# Antibody Fv variants against a Burkholderiales anti-anti-sigma factor

The target is an anti-anti-sigma factor from Burkholderiales, possibly a single domain of it: MLILPQALTQTQATQSLAGLAAEMANEGEQVVVDVAPLAQFDSVALAVLLALHRQAQALGKSLQLQGTPPRLADLARLYGVSDLLGLAPAVAPAGPR

The starting Fv, with heavy (HC) and light (LC) chains each numbered sequentially: VH: QVQLVQSGAEVKKPGASVKVSCKASGYTFTTQLIHWVRQAPGQGLEWMGRILPEYDDTKYAPRLQDRVTMTRDTSTSTVYMELSSLRSEDTAVYYCARPGRIRGWYWGQGTTVTVSS VL: DVVMTQSPLSLPVTLGQPASISCKSSQSLLRSNGNNGLNWFQQRPGQSPRRLIYWASNRLSGVPDRFSGSGSGTDFTLKISRVEAEDVGVYYCMQSLTAEYTFGQGTRLEIK

Folding the sequences together gives this model.
Amino acid sequence: MLILPQALTQTQATQSLAGLAAEMANEGEQVVVDVAPLAQFDSVALAVLLALHRQAQALGKSLQLQGTPPRLADLARLYGVSDLLGLAPAVAPAGPR
Amino acid sequence: QVQLVQSGAEVKKPGASVKVSCKASGYTFTTQLIHWVRQAPGQGLEWMGRILPEYDDTKYAPRLQDRVTMTRDTSTSTVYMELSSLRSEDTAVYYCARPGRIRGWYWGQGTTVTVSS
Amino acid sequence: DVVMTQSPLSLPVTLGQPASISCKSSQSLLRSNGNNGLNWFQQRPGQSPRRLIYWASNRLSGVPDRFSGSGSGTDFTLKISRVEAEDVGVYYCMQSLTAEYTFGQGTRLEIK
């Protein structure tokens, strides 16, 4: 299981991505990412998560998030990437609630 | 359009080593895991290990870790599996395989290695 | 090391009849997200293996719907509702829960 750091902003993004990406090869075919520790973040966190998704695909693995903070899920909805990240409960064609 | 082409059949004596090649073709070599799986005559599949060519990062089956080495040459998009201290029970077809985007696997054609006196 | 045990090892079947193959793992393959790291492969005579089922119950594209997988934890089943001549071959379960994959011994399916 990959565990996100407490902070994921522009300052940490490149090094955190590199470290997490290197750990994926030691996971099974489904890689669970624990997002619950993430407390300090901005839209850069979405960029890191999307990059991890692309790297998992390249490795023939799937990435699944758990413990996503509501504010990050809201940010993913705002940027239109909820489906790409596999975040519930977005039902894109049903419209907003 | 992804292809994995393996080197030809080999005949070896006990105690020797064998090095099987697997050349990848298609788009991009470096970020894709390559697995090695072998199959002894009349027996099942055995996972041997895998390599991530980008970092030369390897993981081996515990039963084989003392005798197996996987390497790569990024300039030729080729991975290698070397098995040392060969025994008659190492007689098998050796496959390289890689994950695909649709969760299927692409497999090489197999390389027969025969270990006999 | 995760040990995968298949039964039966030999399965003669009459054309058009159902077939069922069992796979047991030495430890649970169930992830916290409810998915199982269990796969089924088919190897037709003289061919490389191909993946049929991923994560216990999901068919790959192009796999006929007569193939179905079920089970969770340590006990898994592959079923063929009506065996056809092209189904002859060896079937393997494989765990992909860990980075060190392991296969079952294989089940040889033959037409009587």
């Amino acid at each position: 299981m990959l565990i996100l750091p407490q902070a994921l902003t522009q300052t940490q993004a490149t090094q955190s991505l590199a470290g997490l990406a290197a750990e994926m090869a030691n996971e099974g075919e489904q890689v669970v990412v624990d997002v619950a520790p993430l407390a300090q973040f901005d839209s850069v966190a979405l960029a890191v998560l999307l990059a991890l998704h692309r790297q998992a695909q390249a490795l023939g693995k799937s990435l699944q998030l758990q413990g996503t903070p509501p504010r990050l899920a809201d940010l993913a909805r705002l940027y239109g990437v909820s489906d790409l990240l596999g975040l519930a409960p977005a039902v894109a064609p049903a419209g907003p609630r | 359009q992804v292809q994995l082409v393996q080197s030809g059949a080999e005949v070896k004596k006990p105690g020797a080593s064998v090095k099987v090649s697997c050349k990848a073709s298609g788009y991009t070599f470096t970020t894709q895991l390559i697995h090695w799986v072998r199959q002894a005559p009349g027996q099942g599949l055995e996972w041997m290990g895998r390599i991530l060519p980008e970092y030369d990062d390897t993981k081996y089956a515990p039963r084989l870790q003392d005798r197996v080495t996987m390497t790569r040459d990024t300039s030729t998009s080729t991975v290698y599996m070397e098995l040392s201290s060969l025994r008659s029970e190492d007689t098998a077809v050796y496959y390289c395989a890689r994950p695909g985007r649709i969760r299927g696997w692409y497999w090489g054609q197999g390389t027969t290695v025969t270990v006999s006196s | 090391d995760v040990v995968m045990t298949q039964s039966p090892l030999s399965l003669p079947v009459t054309l058009g009849q159902p077939a069922s193959i069992s796979c047991k793992s030495s430890q649970s393959l169930l992830r916290s997200n409810g998915n199982n790291g269990l796969n089924w492969f088919q190897q037709r005579p003289g061919q490389s293996p191909r993946r049929l089922i991923y994560w216990a119950s999901n068919r790959l594209s192009g796999v006929p719907d007569r193939f179905s997988g079920s089970g969770s934890g340590t006990d898994f089943t592959l079923k063929i509702s009506r065996v056809e001549a092209e189904d002859v071959g060896v079937y393997y379960c494989m765990q992909s829960l860990t980075a060190e994959y392991t296969f079952g011994q294989g089940t040889r399916l033959e037409i009587k």

All structures and outcomes here come from a model's predictions, and none from experiment.

## Round 1: HC Q32F and LC A99R

HC Q32F with LC A99R ranks lower than the start. HC Gln32 originally grazes target Ala58, and LC Ala99 sits against target Asn26 and Glu27. The larger replacements may crowd these spots, but the model cannot place the variant reliably.

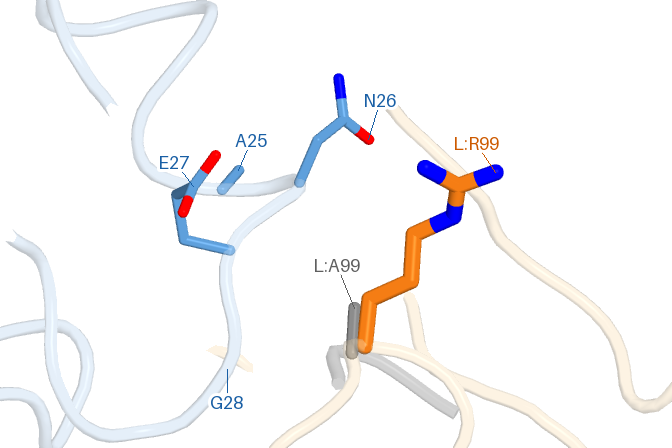
LC A99R near target Asn26 and Glu27, with the old side chain gray, the new one orange and target residues blue. Throughout, dashed lines are the polar contacts of just the one model drawn; some don't hold up in repeat predictions, and the text doesn't count them.

## Round 2: HC D57V and LC W55H

Pairing HC D57V with LC W55H is expected to hurt. HC Asp57 only skims target Ala25, whereas LC Trp55 lies against target Gln30 and Ser62. The variant's pose is too uncertain to reveal the cause.

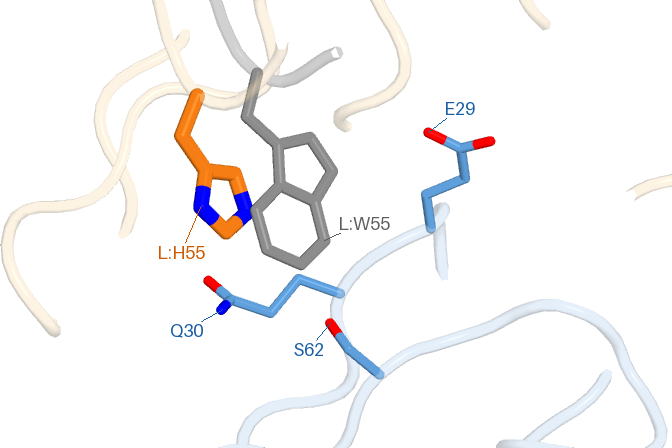
LC W55H beside target Glu29, Gln30 and Ser62.

## Round 3: HC L33H

HC L33H alone has a strongly negative predicted effect, so the start remains the running best. HC Leu33 makes a hydrophobic contact with target Leu59. A polar imidazole probably suits that partner poorly, though no dependable pose confirms this.

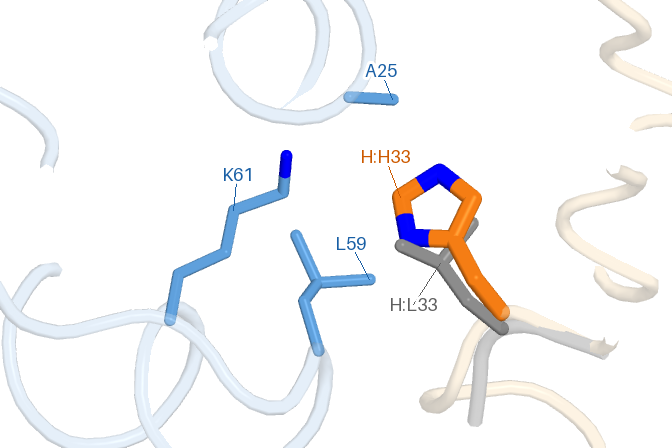
HC L33H overlaid on the earlier pose, near target Ala25, Leu59 and Lys61.

## Round 4: HC T31K and LC W55S

HC T31K plus LC W55S ranks higher and becomes the running best. HC Lys31, like the threonine, just brushes target Ala58 and Leu59. LC Ser55 makes no lasting contact, and LC Asn33 stops packing against target Gln64. These contacts do not explain the gain.

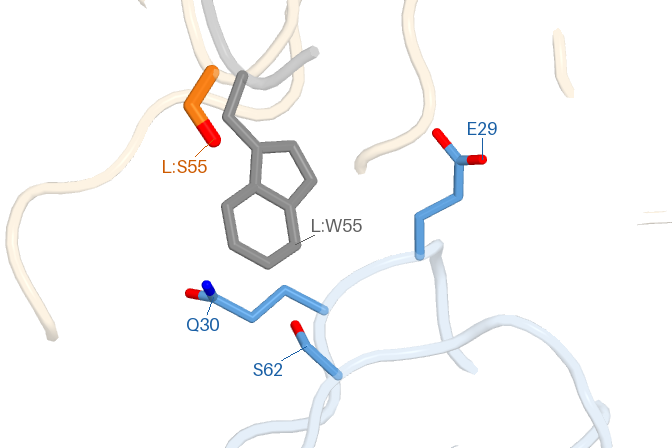
LC W55S with target Glu29, Gln30 and Ser62.

## Round 5: LC R31K and LC A99G

LC R31K with LC A99G ranks about level and is not kept. The pose shifts, and neither replacement preserves the old packing, of LC Arg31 against target Gln30 and LC Ala99 against target Asn26.

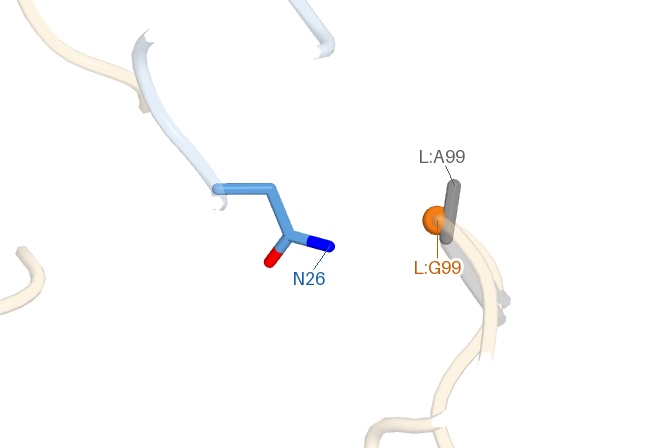
LC A99G near target Asn26, with the old binder overlaid on the new pose.

## Round 6: HC Q32G and LC S55W

With HC Q32G and LC S55W, the Fv is predicted to bind more tightly, and both carry forward. HC Gly32 gives up the glutamine's packing and hydrogen bond at target Ala58, whose backbone now bonds to HC Arg98. The restored LC Trp55 covers target Gln30 and Ser62 and hydrogen-bonds to Glu29. HC Arg101 also reaches target Gln57, while several LC contacts rearrange. Extra room at HC 32, the returning indole or both could be responsible.

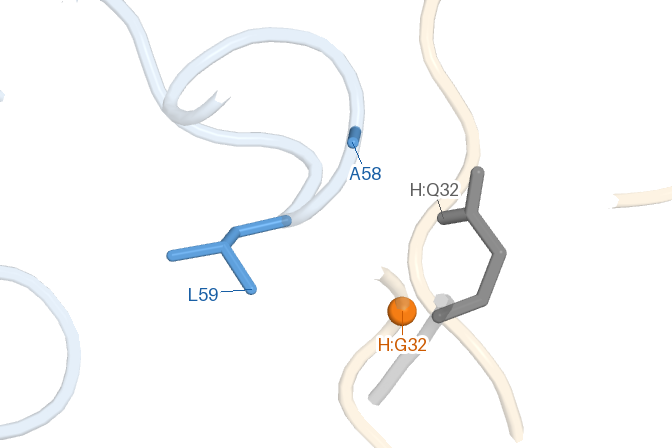
HC Q32G beside target Ala58 and Leu59.

## Round 7: HC G100Y

HC G100Y is expected to help and joins the running best. In CDR-H3, a glycine that hardly reaches target Gly60 becomes a ring resting on target Gln57 and Ala58, near a helix end. HC Arg101 gains a backbone-to-backbone hydrogen bond with target Gln57, and HC Pro99 and Ile102 add packing, although HC Leu52 loosens from target Leu59. The tyrosine plausibly buries more surface and settles the loop.

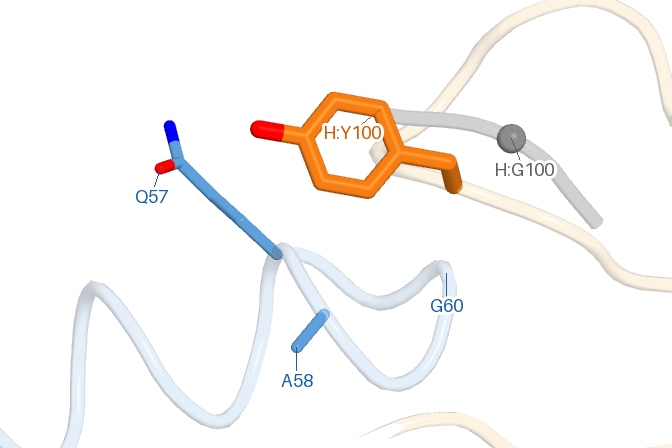
HC G100Y with target Gln57, Ala58 and Gly60.

## Round 8: HC K31I and HC R101D

HC K31I with HC R101D ranks far lower. HC Lys31's backbone hydrogen bond to target Gln55 disappears, as do HC Arg101's bond and packing with target Gln57. HC Tyr100 also loses its hold. A short, acidic aspartate may unsettle CDR-H3, but the isoleucine could share the blame.

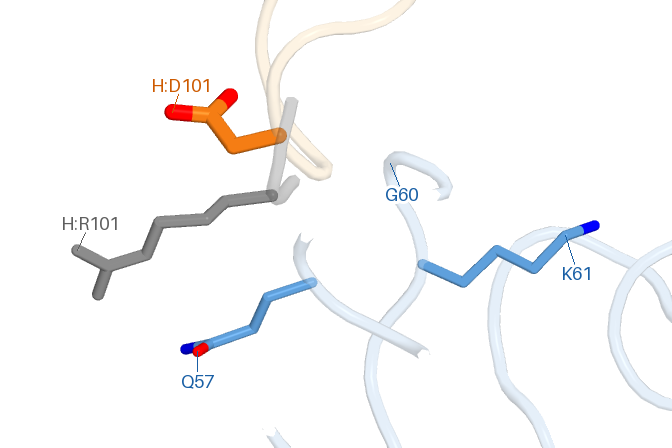
HC R101D near target Gln57, Gly60 and Lys61.

## Round 9: HC G32S and LC T98E

HC G32S and LC T98E make binding much less likely, by the model. HC Ser32 adds a hydrogen bond to the backbone of target Ala58, yet HC Tyr100 comes away from target Gln57 and Ala58. LC 98 stays peripheral. The new bond may be a poor trade for aromatic packing.

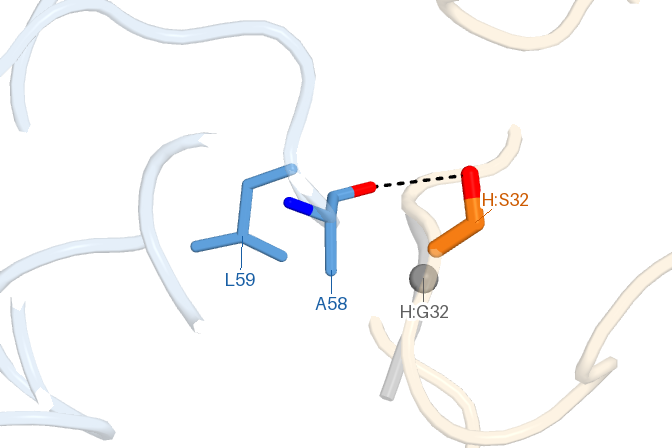
HC G32S next to target Ala58 and Leu59.

## Round 10: HC L52F and HC D57E

The predicted effect of HC L52F with HC D57E is positive, and this CDR-H2 pair is kept. HC Phe52 presses against target Ala25 and Leu59, which leucine only grazed. HC 57 remains marginal near target Asn26. Better hydrophobic filling is the likelier explanation, though the phenylalanine is not tested alone.

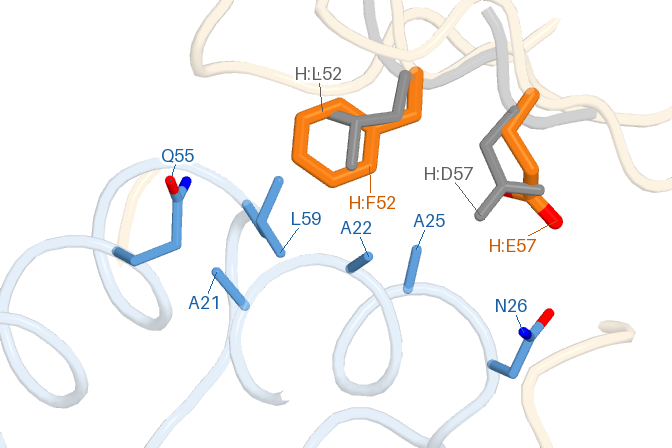
HC L52F and D57E with target Ala25, Asn26 and Leu59.

## Round 11: HC F52L and HC I102Y

Combining HC F52L with HC I102Y is predicted to weaken binding greatly. HC Leu52 again falls short of target Ala25 and Leu59. HC Ile102 had nestled against target Glu29, Lys61 and Ser62, whereas tyrosine finds no stable contact, perhaps because it is too bulky.

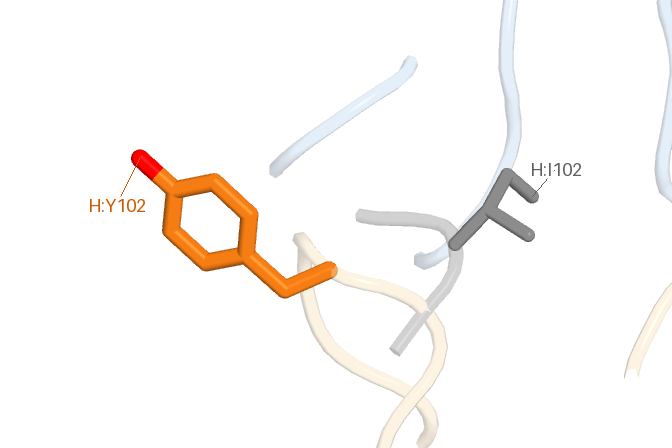
HC I102Y, with the old binder overlaid on the new pose and no target residue close enough to draw.

## Round 12: LC N33L

LC N33L leaves the ranking essentially unchanged and is not adopted. Leucine keeps the packing against target Gln64 but cannot form asparagine's hydrogen bonds to target Gln30 and Gln64. Those bonds may offer little over bonding to water.

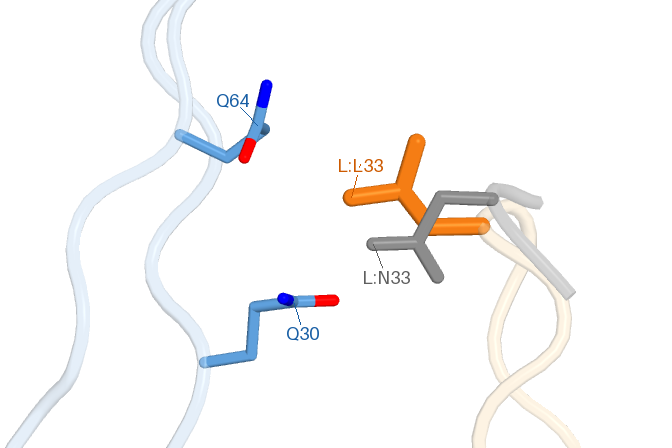
LC N33L beside target Gln30 and Gln64.

## Round 13: LC R31N

LC R31N is predicted to be about neutral, so arginine stays. The shorter side chain largely withdraws from target Gln30, and LC Trp55 loses target Glu29. LC Asn35 now packs against target Gln30, possibly compensating.

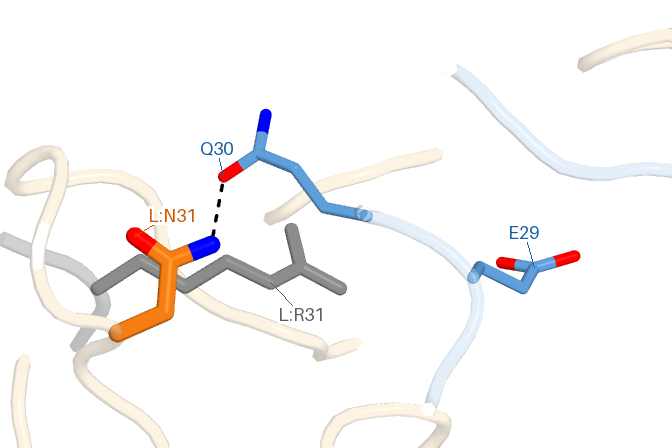
LC R31N near target Glu29 and Gln30.

## Round 14: HC R101T and LC Y101W

HC R101T plus LC Y101W is expected to hurt badly. HC Thr101 retains the backbone bond to target Gln57, but both it and HC Tyr100 lack the earlier packing there. LC Trp101 loses the tyrosine's contact with target Glu29. Either substitution could drive the drop.

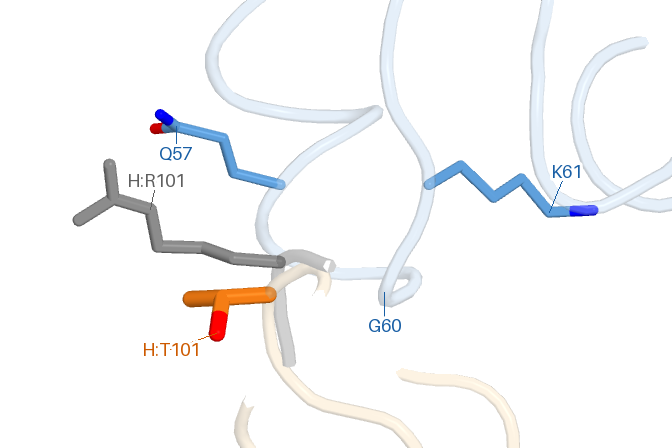
HC R101T with target Gln57, Gly60 and Lys61.

## Round 15: HC Y100R and LC L97S

The variant with HC Y100R and LC L97S ranks far lower. HC Arg100 leaves target Gln57 and Ala58, and HC Arg101 loses its backbone bond while gaining contact with target Lys61 and Ser62. LC 97 skims target Gly28 either way, so suspicion falls mainly on the missing ring.

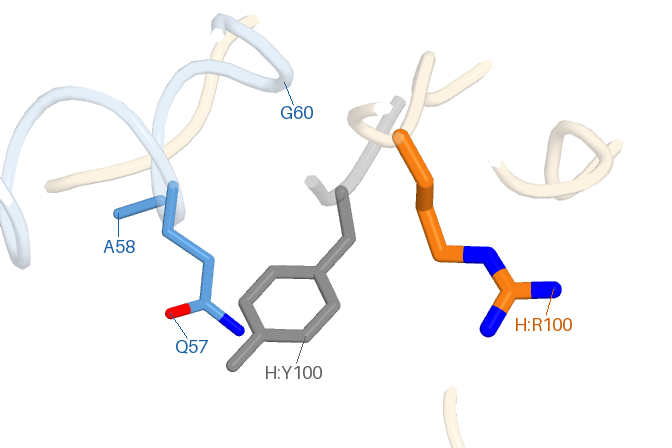
HC Y100R near target Gln57, Ala58 and Gly60.

## Round 16: HC P99H and HC I102T

HC P99H with HC I102T is predicted to bind much more weakly. HC His99 keeps proline's contact with target Gly60, adds target Leu59, and bonds to the target backbone at Gln57 and Ala58. However, HC Thr102 loses all of isoleucine's packing, and HC Tyr100 slips off target Gln57. The losses appear to outweigh the new bonds.

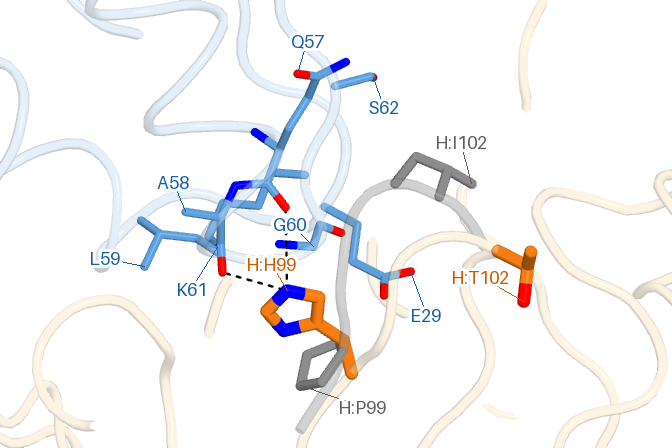
HC P99H and I102T with target Glu29 and Gln57 through Ser62.

## Round 17: HC F52L and HC R101H

HC F52L with HC R101H has a negative predicted effect. Histidine preserves arginine's contacts with target Gln57, while HC Leu52 scarcely reaches target Ala25 and Leu59. That points tentatively to the lost phenyl ring, although HC Tyr55 and Pro99 also lose contacts.

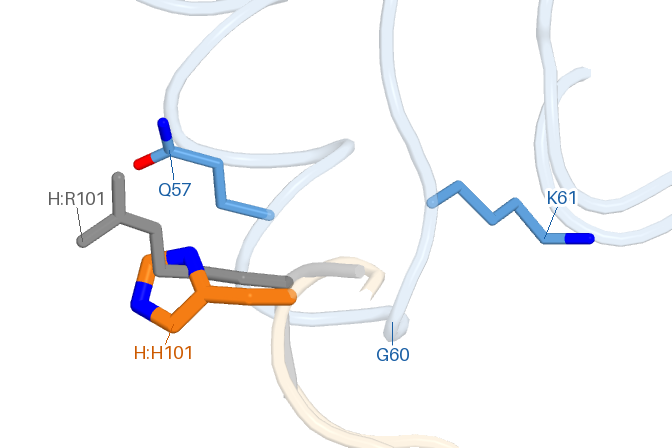
HC R101H beside target Gln57, Gly60 and Lys61.

## The overall best and what the target wants

The Round 10 design is the overall best and ranks far higher than the start. It carries HC T31K, Q32G, L52F, D57E and G100Y, with the LC back at its starting sequence: VH: QVQLVQSGAEVKKPGASVKVSCKASGYTFTKGLIHWVRQAPGQGLEWMGRIFPEYDETKYAPRLQDRVTMTRDTSTSTVYMELSSLRSEDTAVYYCARPYRIRGWYWGQGTTVTVSS VL: DVVMTQSPLSLPVTLGQPASISCKSSQSLLRSNGNNGLNWFQQRPGQSPRRLIYWASNRLSGVPDRFSGSGSGTDFTLKISRVEAEDVGVYYCMQSLTAEYTFGQGTRLEIK

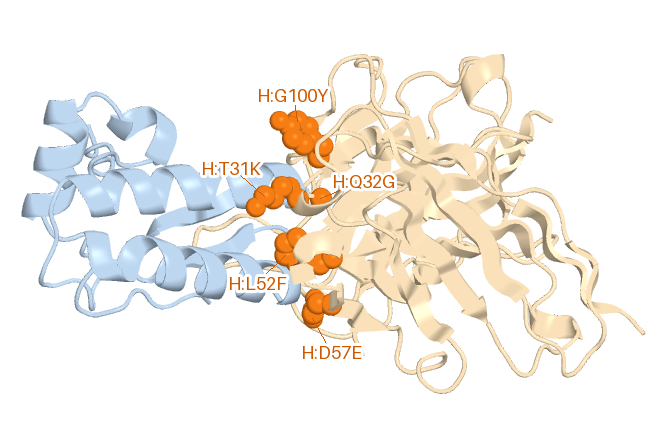
The final complex, with the target pale blue, the binder pale orange and side chains that differ from the start as orange spheres.

The predictions favor close packing around the target's helix end at Gln57 to Leu59 and nearby Ala25. Single substitutions give the clearest support to aliphatic HC Leu33 and aromatic HC Tyr100. Paired substitutions suggest a phenyl ring at HC 52, glycine at HC 32, a long arginine at HC 101 and hydrophobic isoleucine at HC 102.

In the modelled complex, HC Arg50 bonds to target Ala25 and Asn26, while target Glu29 forms a salt bridge with LC Arg51 and hydrogen bonds with LC Ser96. These binder positions are never varied, so their importance is inferred. LC 31 and 33 appear more tolerant.

The predictions argue against histidine at HC 33 and against changes that dislodge HC Tyr100 or strip the packing at HC 102, even when they add hydrogen bonds.